The patch this binder covers is built from helices of a DUF4386 domain-containing protein from an unclassified Gemmatimonadota bacterium. Most of it is oily, lined with leucine, valine, methionine and alanine, with glycines that leave shallow spots between the larger side chains. Toward one end the character changes, and several arginines give the surface a strong positive charge. The binder is a 75-residue miniprotein whose two helices lie across both regions.

Target sequence: MLRVLKDQPDMTQERQRRLERRLSVATLVGGLLVAMYWAMYFTNAVPVGQDDSLASAFESAFPVADALLGILLFAASRALYAGRRTGPFFLVAASATCLYLGFLDLTFYARIGMYWPLTTAGAVELLVNACCIGGGAAALRLGWRLWSAT

Starting binder: DPSELSFLPPHQFFDPLIAYFKLLFALAEEDDEDDEDEDEVDDEVDELESEAIRRLGEMIKAIREAIARARRRRR

Co-folded model of the target and the binder:
């Protein structure tokens, strides 16, 4: 038992700190991608949801949820950069939010038949949802490992 | 709005998204790696970070141009 508690050498702390700095950059990029996606959506630069009133109504509900995700990503970025314990906490929270939104969006578009037959707009949505789910899972794993190491 | 359909090429959104995805998975893989390959993994992560930032910058420029075009049409 005591040996397990003492398996945290100085080199392990250096690796953890380096990972935290890199995750701070990654979460900043992620938050900016969320913000830029909605900038594109409201300037009509993205064709998603424009041909279907049901899809348009569904997507119009997401800006508030995505704002929450963005806030959590920026909070994680700031806290990870500062080396605070709240960094892994916000990263896990952001990751869970991202997974929830990705599965919700994927399920909706699958149920309305957007993926069969697959159109260009459906392909865009599938890629976004796959990245959101995959990225959320990866970030959740990293946040949990960082949280557990403290 | 006729500019809506003619403007944003999909790569302006896909490229930064894919770069971001690669960065996240490289970070997850780095966390599982032995110490002996740290220098090679660090160089790969540095390249992925730079690519993600560059692609994001390209997307931001495209959005600024789209906003500027929208303003000109309203006037």
């Amino acid at each position: 038992m005591l040996r397990v508690l003492k398996d945290q050498p100085d080199m392990t702390q250096e690796r953890q700190r380096r990972l935290e700095r890199r995750l701070s950059v990654a979460t900043l990029v992620g938050g900016l991608l969320v913000a830029m996606y909605w900038a594109m959506y409201f300037t009509n630069a993205v064709p998603v949801g424009q041909d279907d009133s049901l899809a348009s109504a569904f997507e119009s509900a997401f800006p508030v949820a995505d704002a929450l995700l963005g806030i959590l990503l920026f909070a994680a970025s700031r806290a990870l950069y500062a080396g605070r314990r709240t960094g892994p906490f916000f990263l896990v929270a952001a990751s869970a939010t991202c997974l929830y939104l990705g599965f919700l969006d994927l399920t909706f578009y699958a149920r309305i038949g957007m993926y069969w037959p697959l159109t260009t707009a459906g392909a865009v949505e599938l890629l976004v949802n796959a990245c959101c789910i995959g990225g959320g899972a990866a970030a959740l794993r990293l946040g949990w490992r960082l949280w557990s190491a403290t | 709005d006729p500019s809506e359909l003619s403007f944003l090429p999909p790569h302006q959104f896909f490229d930064p998204l894919i770069a971001y995805f690669k960065l996240l998975f490289a970070l997850a893989e780095e966390d599982d790696e032995d110490d002996e390959d740290e220098d090679e993994v660090d160089d790969e992560v540095d390249e992925l970070e730079s690519e993600a930032i560059r692609r994001l910058g390209e997307m931001i420029k495209a959005i600024r141009e789209a906003i500027a075009r929208a303003r000109r049409r309203r006037r």

Everything below, structures and outcomes alike, was computed by a structure prediction model, and no experiment has checked it.

In the starting model, the binder's first helix ran along the oily patch with Phe13, Phe14, Leu17, Tyr20, Phe21, Leu24 and Phe25, then reached the arginines with Asp31 and Asp32. Its second helix set acids against target Arg15, Arg18 and Arg22, and placed Leu56, Met59, Ile60 and Ile63 near target Val29, Leu33, Met36 and Met40. Each round changed one or two binder residues in the current lead.

The first round paired Glu4Lys/Glu49Val. Glu4, in the binder's opening loop, had no steady partner on the target, while Glu49 on the second helix lay against target Val25. The double mutant was a poorer predicted binder, so the lead stayed put. The model no longer settled on a reliable placement, which leaves no new contacts to interpret and no way to divide the blame.

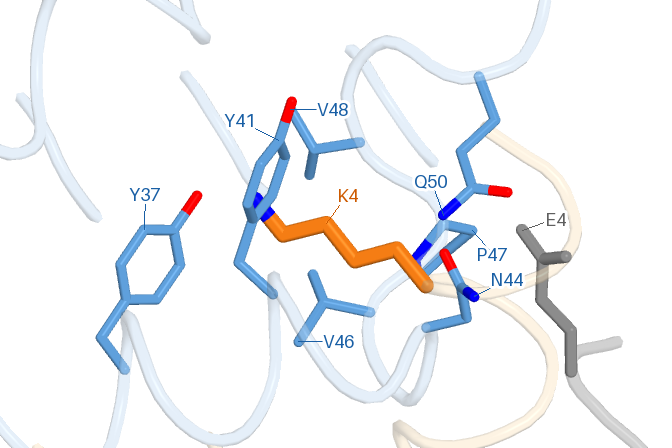
Glu4Lys, with the old side chain in gray, the new one in orange and target residues including Tyr37, Tyr41 and Asn44 in blue, the variant being laid onto the earlier design's pose. Each close-up shows one of several predicted models, with close polar atoms joined by dashes; some don't hold up in repeat predictions, and the text doesn't count them.

Next came Ala28Ser/Met59Trp. Ala28 only grazed target Leu142, and Met59 nestled against target Met36 and Met40. Together the mutations were predicted to impair binding and were dropped. Again the placement was unreliable. A bulky tryptophan may be hard to fit where the flexible methionine sat, but the serine could equally have contributed.

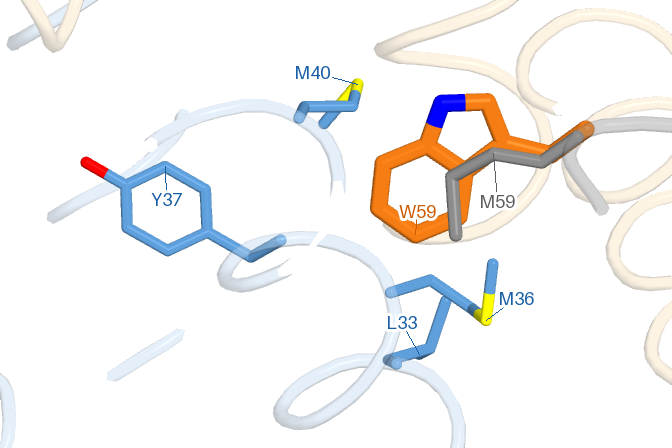
Met59Trp beside target Leu33, Met36, Tyr37 and Met40.

Ser3Glu altered another loop residue with no steady target contact. Predicted binding was about level with the current lead, and the mutation was not kept. Glu3 found no partner either, so a neutral result is unsurprising. Elsewhere, binder Asp31 lost its contact with target Leu142.

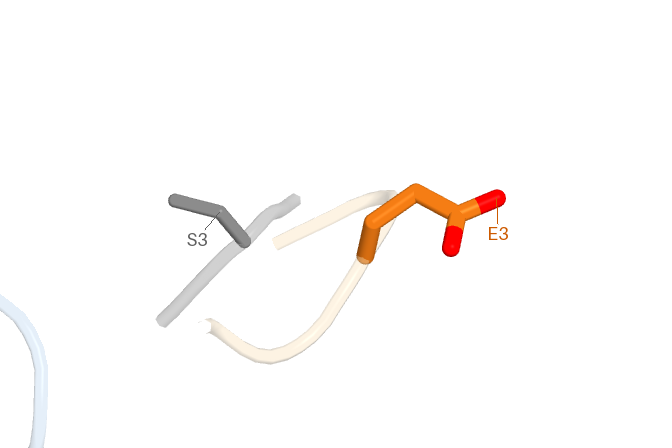
Ser3Glu in the binder's opening loop, with no target residue close enough to be drawn.

Leu27Asp was made alone on the first helix, where Leu27 touched target Leu19, Arg22 and Leu23. This was a poorer predicted binder, and the lead was unchanged. With no dependable placement, the new contacts can't be read. The likely reason is that a charged aspartate gives up the oily contact with the two leucines, and that Arg22 nearby does not make up for it.

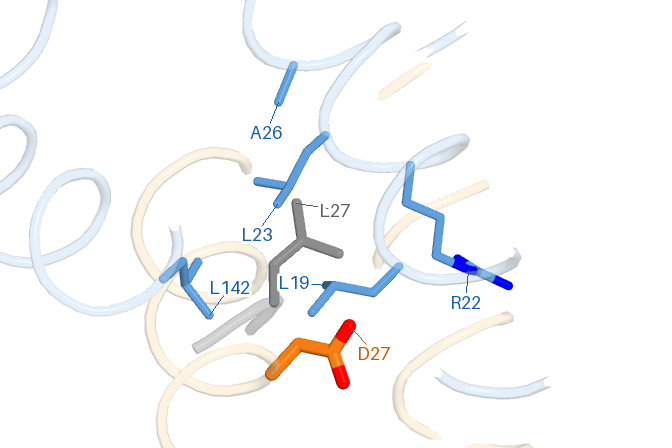
Leu27Asp near target Leu19, Arg22, Leu23, Ala26 and Leu142, the variant being laid onto the earlier design's pose.

Glu38Arg/Ala52Val changed two positions on the second helix. Glu38 formed a salt bridge with target Arg18; Ala52 had no steady contact. The pair was predicted to bind about as well as the lead, which was retained. Arg38 now lay against target Arg15, a residue of like charge, while Val52 gained a contact with target Val29. That oily gain may have offset the lost salt bridge, though the two effects were never separated.

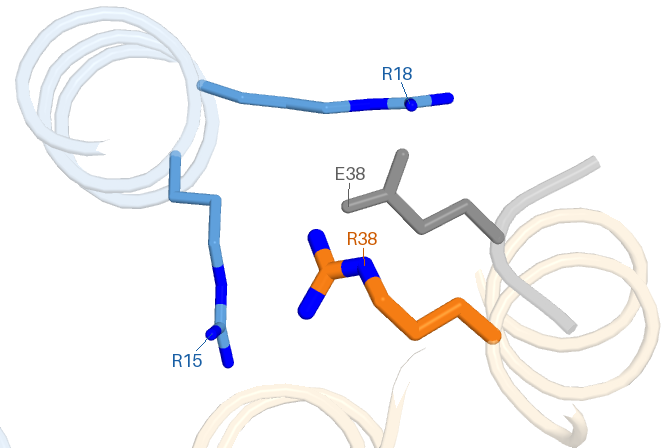
Glu38Arg facing target Arg15 and Arg18.

Tyr20Trp swapped one aromatic residue for a larger one in the middle of the first helix. Tyr20 had rested against target Ala26, Val29, Gly30 and Leu33. The mutant was a far better predicted binder, by a large margin, and became the current lead. Trp20 kept the contacts with Val29, Gly30 and Leu33, added Gly135, and its side chain hydrogen-bonded to the backbone of Ala26. Because this mutation was alone, the gain belongs to it, probably through the wider aromatic surface and the new hydrogen bond.

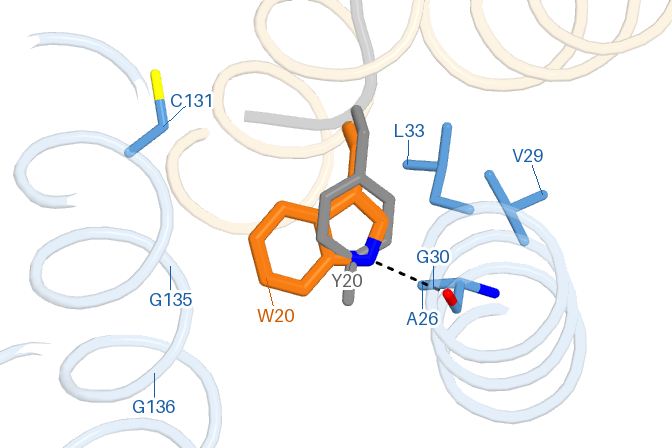
Tyr20Trp among target Ala26, Val29, Gly30, Leu33, Cys131, Gly135 and Gly136.

With Trp20 in place, the next round tried Phe13Val/Ala28Tyr. Phe13 touched target Tyr37 and Met40, and Ala28 touched Leu142. Predicted binding hardly moved, and neither mutation was carried forward. Val13 lost its steady contacts, as its smaller side chain would suggest, while Tyr28 reached target Ala138 and Arg141. A loss at one site and a gain at the other may have cancelled out.

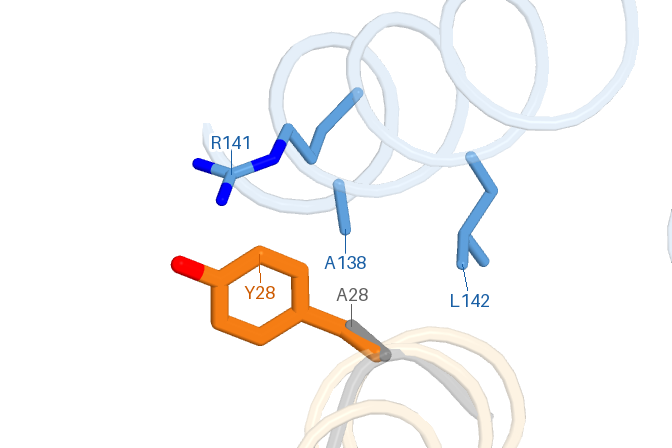
Ala28Tyr near target Ala138, Arg141 and Leu142.

Phe21Trp/Ile60Asp touched both helices: Phe21 met target Gly134, and Ile60 met target Met36. The result was on a par with the lead, which stayed as it was. Trp21 contacted Cys131 as well as Gly134, and Asp60 still lay against Met36. The larger aromatic may have compensated for placing a charge beside methionine, but the pairing can't show that.

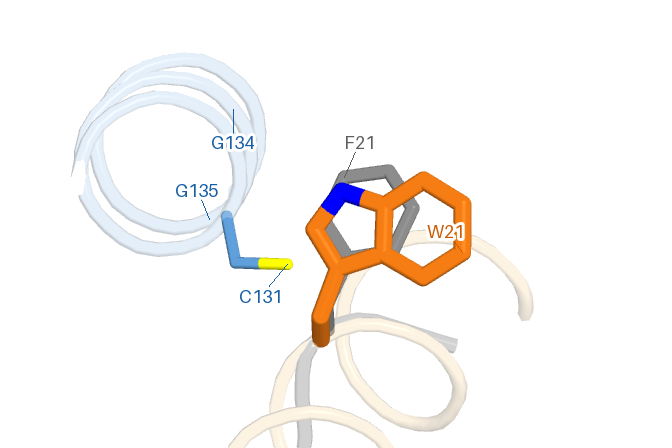
Phe21Trp beside target Cys131, Gly134 and Gly135.

Asp31Glu/Ile67Val made two conservative changes. Asp31 touched target Leu142 and Arg145 and formed a salt bridge with the arginine; Ile67 leaned on target Thr43. No real change in binding was predicted, and the lead held. Glu31 preserved the salt bridge and Val67 the threonine contact. Keeping the charge at one site and the oily character at the other plausibly explains the flat result.

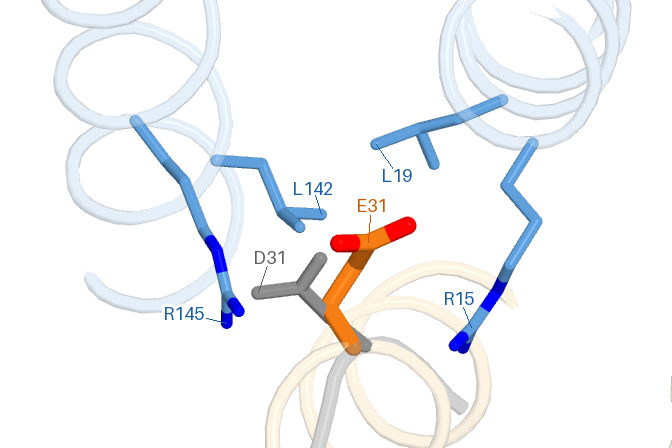
Asp31Glu close to target Arg15, Leu19, Leu142 and Arg145.

Ala28Val/Glu30Trp followed, near the end of the first helix. Ala28 contacted target Leu142, and Glu30 brushed Arg15 and Arg22. The double mutant was predicted to improve binding and became the current lead, now carrying Trp20, Val28 and Trp30. Val28 touched Ala138, Arg141 and Leu142. Trp30 covered Arg15, Arg18 and Leu19, and its backbone hydrogen-bonded to Arg15. Extra nonpolar and aromatic surface is a reasonable explanation, with the credit shared between the two.

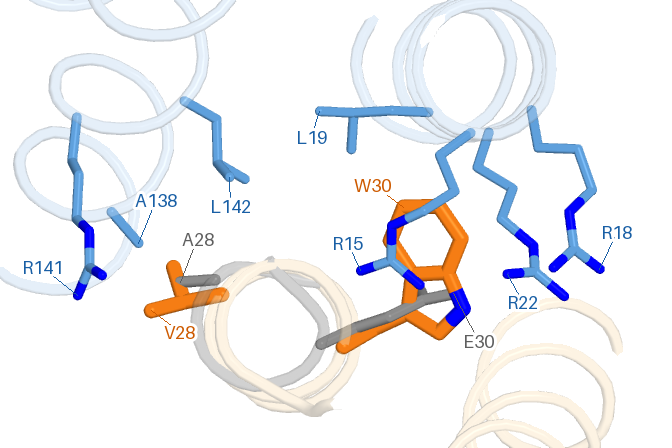
Glu30Trp and Ala28Val around target Arg15, Arg18, Leu19, Arg22, Ala138, Arg141 and Leu142.

Phe13Leu/Leu27Ile came next. Phe13 touched target Tyr37, Met40 and Val128, while Leu27 met Arg22 and Leu23. The pair was predicted to perform about the same, and the lead was kept. Leu13 retained only a light contact with Tyr37, but Ile27 held Arg22 and Leu23 and added Leu142. Position 27 stayed oily, which may be why little was lost.

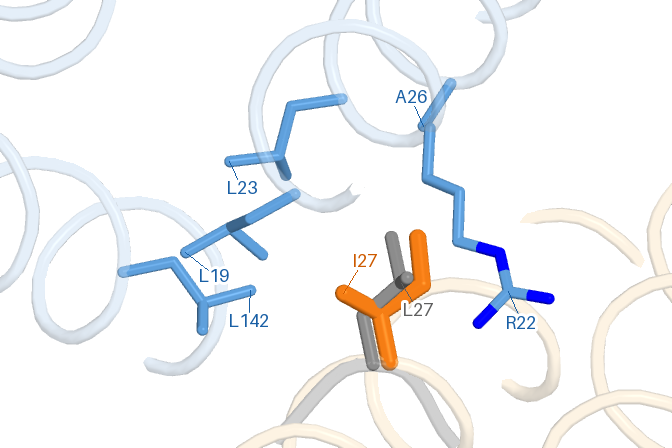
Leu27Ile near target Leu19, Arg22, Leu23, Ala26 and Leu142.

Phe13Val/Leu24Thr returned to position 13 and added a change at Leu24, which lay against target Gly135 and Ala139. This was a poorer predicted binder, and the lead was retained. Val13 kept only Met40 from its earlier set, and Thr24 touched Ala138 and Ala139 but not Gly135. The more polar threonine may suit this oily spot less well, yet the shrunken residue at 13 could share the blame.

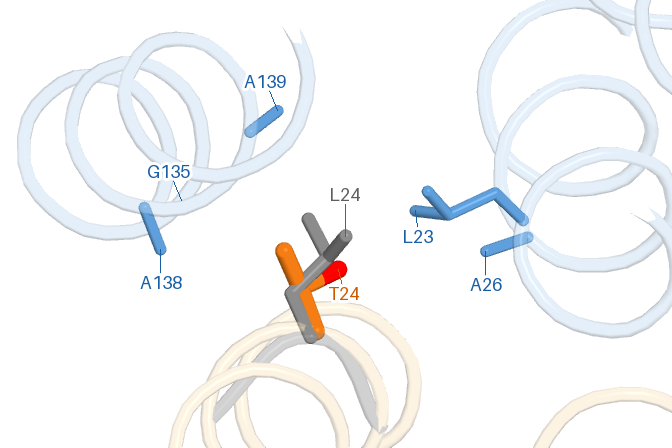
Leu24Thr beside target Leu23, Ala26, Gly135, Ala138 and Ala139.

Glu33Ala/Asp42Ser removed two acids facing the arginines. Glu33 hydrogen-bonded to target Arg15 through its backbone; Asp42 formed salt bridges with Arg18 and Arg22, plus a backbone hydrogen bond to Arg22. The result was a better predicted binder and the new current lead, with Ala33 and Ser42 added. Ala33 had no steady contact. Ser42 kept the backbone bond and hydrogen-bonded to both arginines, but the contacts do not explain why the pair gained.

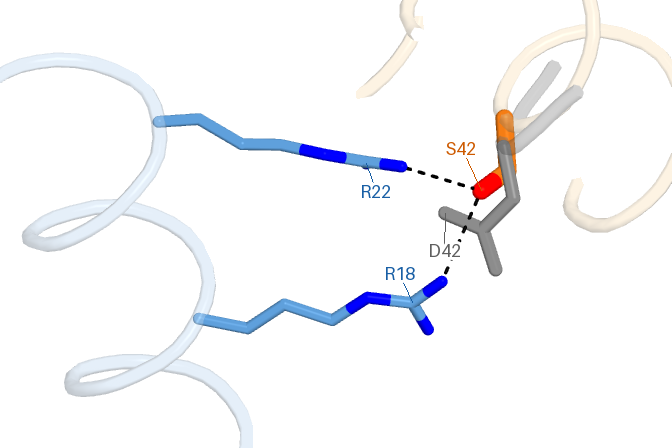
Asp42Ser facing target Arg18 and Arg22.

Ser6Arg/Asp32Glu paired a loop residue without steady contacts with Asp32, which formed a salt bridge with target Arg141. Predicted binding was essentially unchanged, and the lead stayed. Arg6 only skimmed Asn44. Glu32 kept the salt bridge, consistent with its unchanged charge.

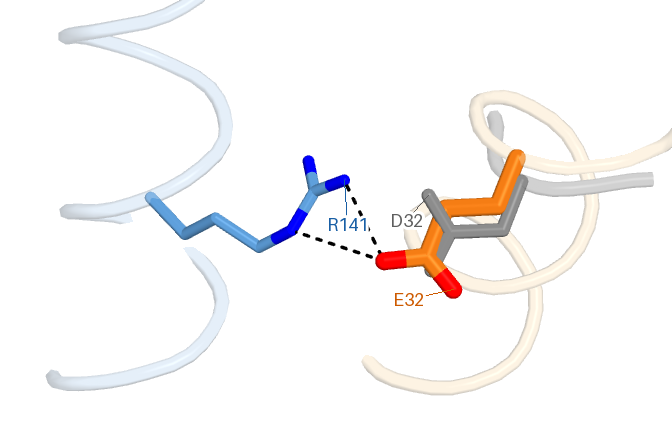
Asp32Glu beside target Arg141.

Leu17Ala trimmed a first-helix side chain that had touched target Val128 and Cys131. It was predicted to bind about equally well and was not adopted. Ala17 made only slight contact with Leu33 and Cys131, as expected from its size. Binder Ile18 gained a contact with Leu127, which may have softened the loss.

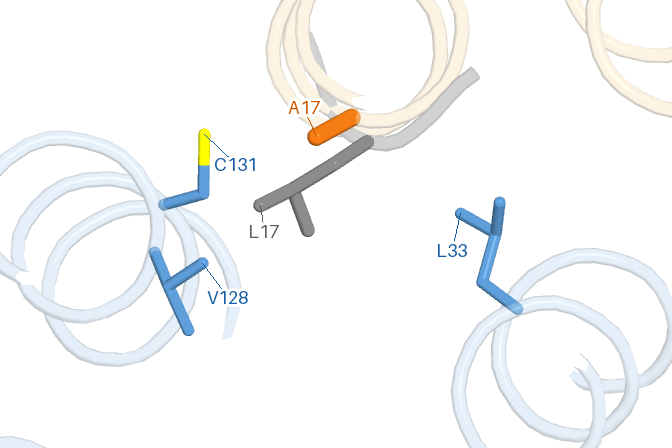
Leu17Ala near target Leu33, Val128 and Cys131.

Phe21Leu/Asp32Gln tested a smaller oily residue against target Cys131 and Gly134, and a neutral one where Asp32 held Arg141. The prediction was again about even, so the lead remained. Leu21 kept both contacts. Gln32 still touched Arg141 but, being uncharged, lost the salt bridge, which therefore seems dispensable in this pairing.

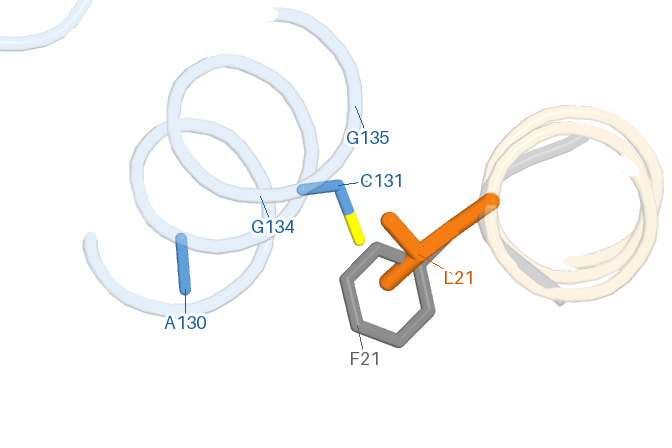
Phe21Leu among target Ala130, Cys131, Gly134 and Gly135.

Phe7Tyr changed a loop residue that had no steady target contact. The outcome was much the same as the lead, and the mutation was left out. Tyr7 found no steady contact either, which fits the lack of change.

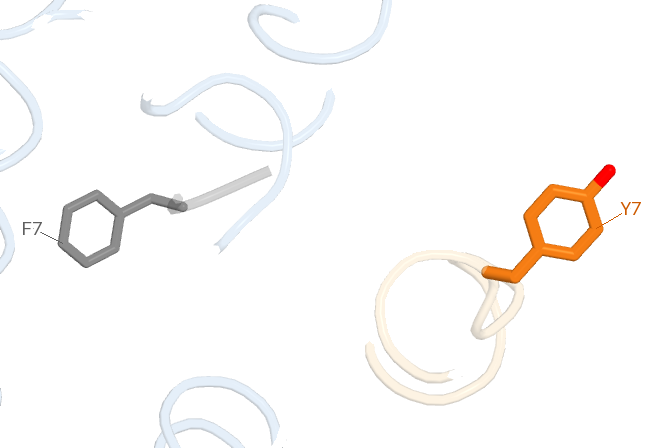
Phe7Tyr in the binder's loop, the old binder being laid onto the new pose, with no target residue close enough to be drawn.

The overall best was therefore the lead carrying Tyr20Trp/Ala28Val/Glu30Trp/Glu33Ala/Asp42Ser, a far better predicted binder than the starting design.

Final binder: DPSELSFLPPHQFFDPLIAWFKLLFALVEWDDADDEDEDEVSDEVDELESEAIRRLGEMIKAIREAIARARRRRR

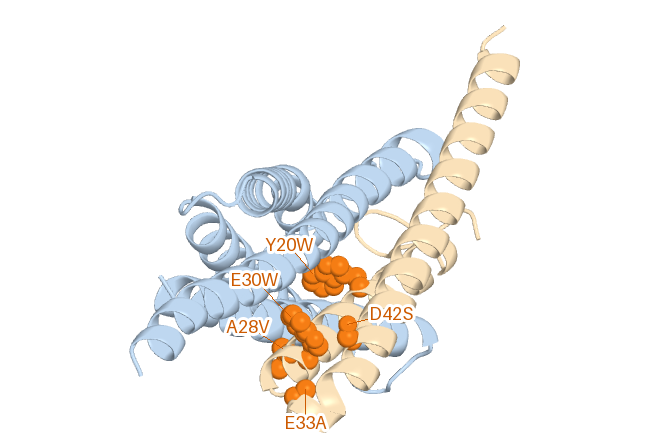
The whole final complex, with the target in pale blue, the binder in pale orange and the side chains that differ from the start as orange spheres.

What does this target want from a binder? The predictions favor a first helix with an oily, partly aromatic face. Position 20 has the clearest case: tryptophan there covers Val29, Gly30, Leu33 and Gly135 and hydrogen-bonds to the backbone of Ala26. Position 27 should stay oily, since aspartate alone was predicted to hurt, while isoleucine, tested with a change at 13, was tolerated. Leucine looks sensible at 24, though the evidence against threonine is shared with position 13. Positions 17 and 21 appear more forgiving, at least for the substitutions tried.

Near the arginines, valine at 28 and tryptophan at 30 are favored as a pair, touching Ala138, Arg141 and Leu142 on one side and Arg18 and Leu19 on the other. An acid at 31 keeps a salt bridge with Arg145, and Asp46 offers another to Arg22. More acid is not automatically better, however: removing the acids at 33 and 42 together was predicted to help, with serine at 42 still hydrogen-bonding to Arg18 and Arg22.

On the second helix, Leu56, Met59, Ile60 and Ile63 supply the oily contacts with Val29, Leu33, Met36 and Met40. Tryptophan at 59 and valine at 49 are best treated with caution, since each appeared in a pair predicted to bind less well. The loop residues at 3 and 7 offer little leverage. The main thing to avoid is placing a charge in the oily stretch at position 27.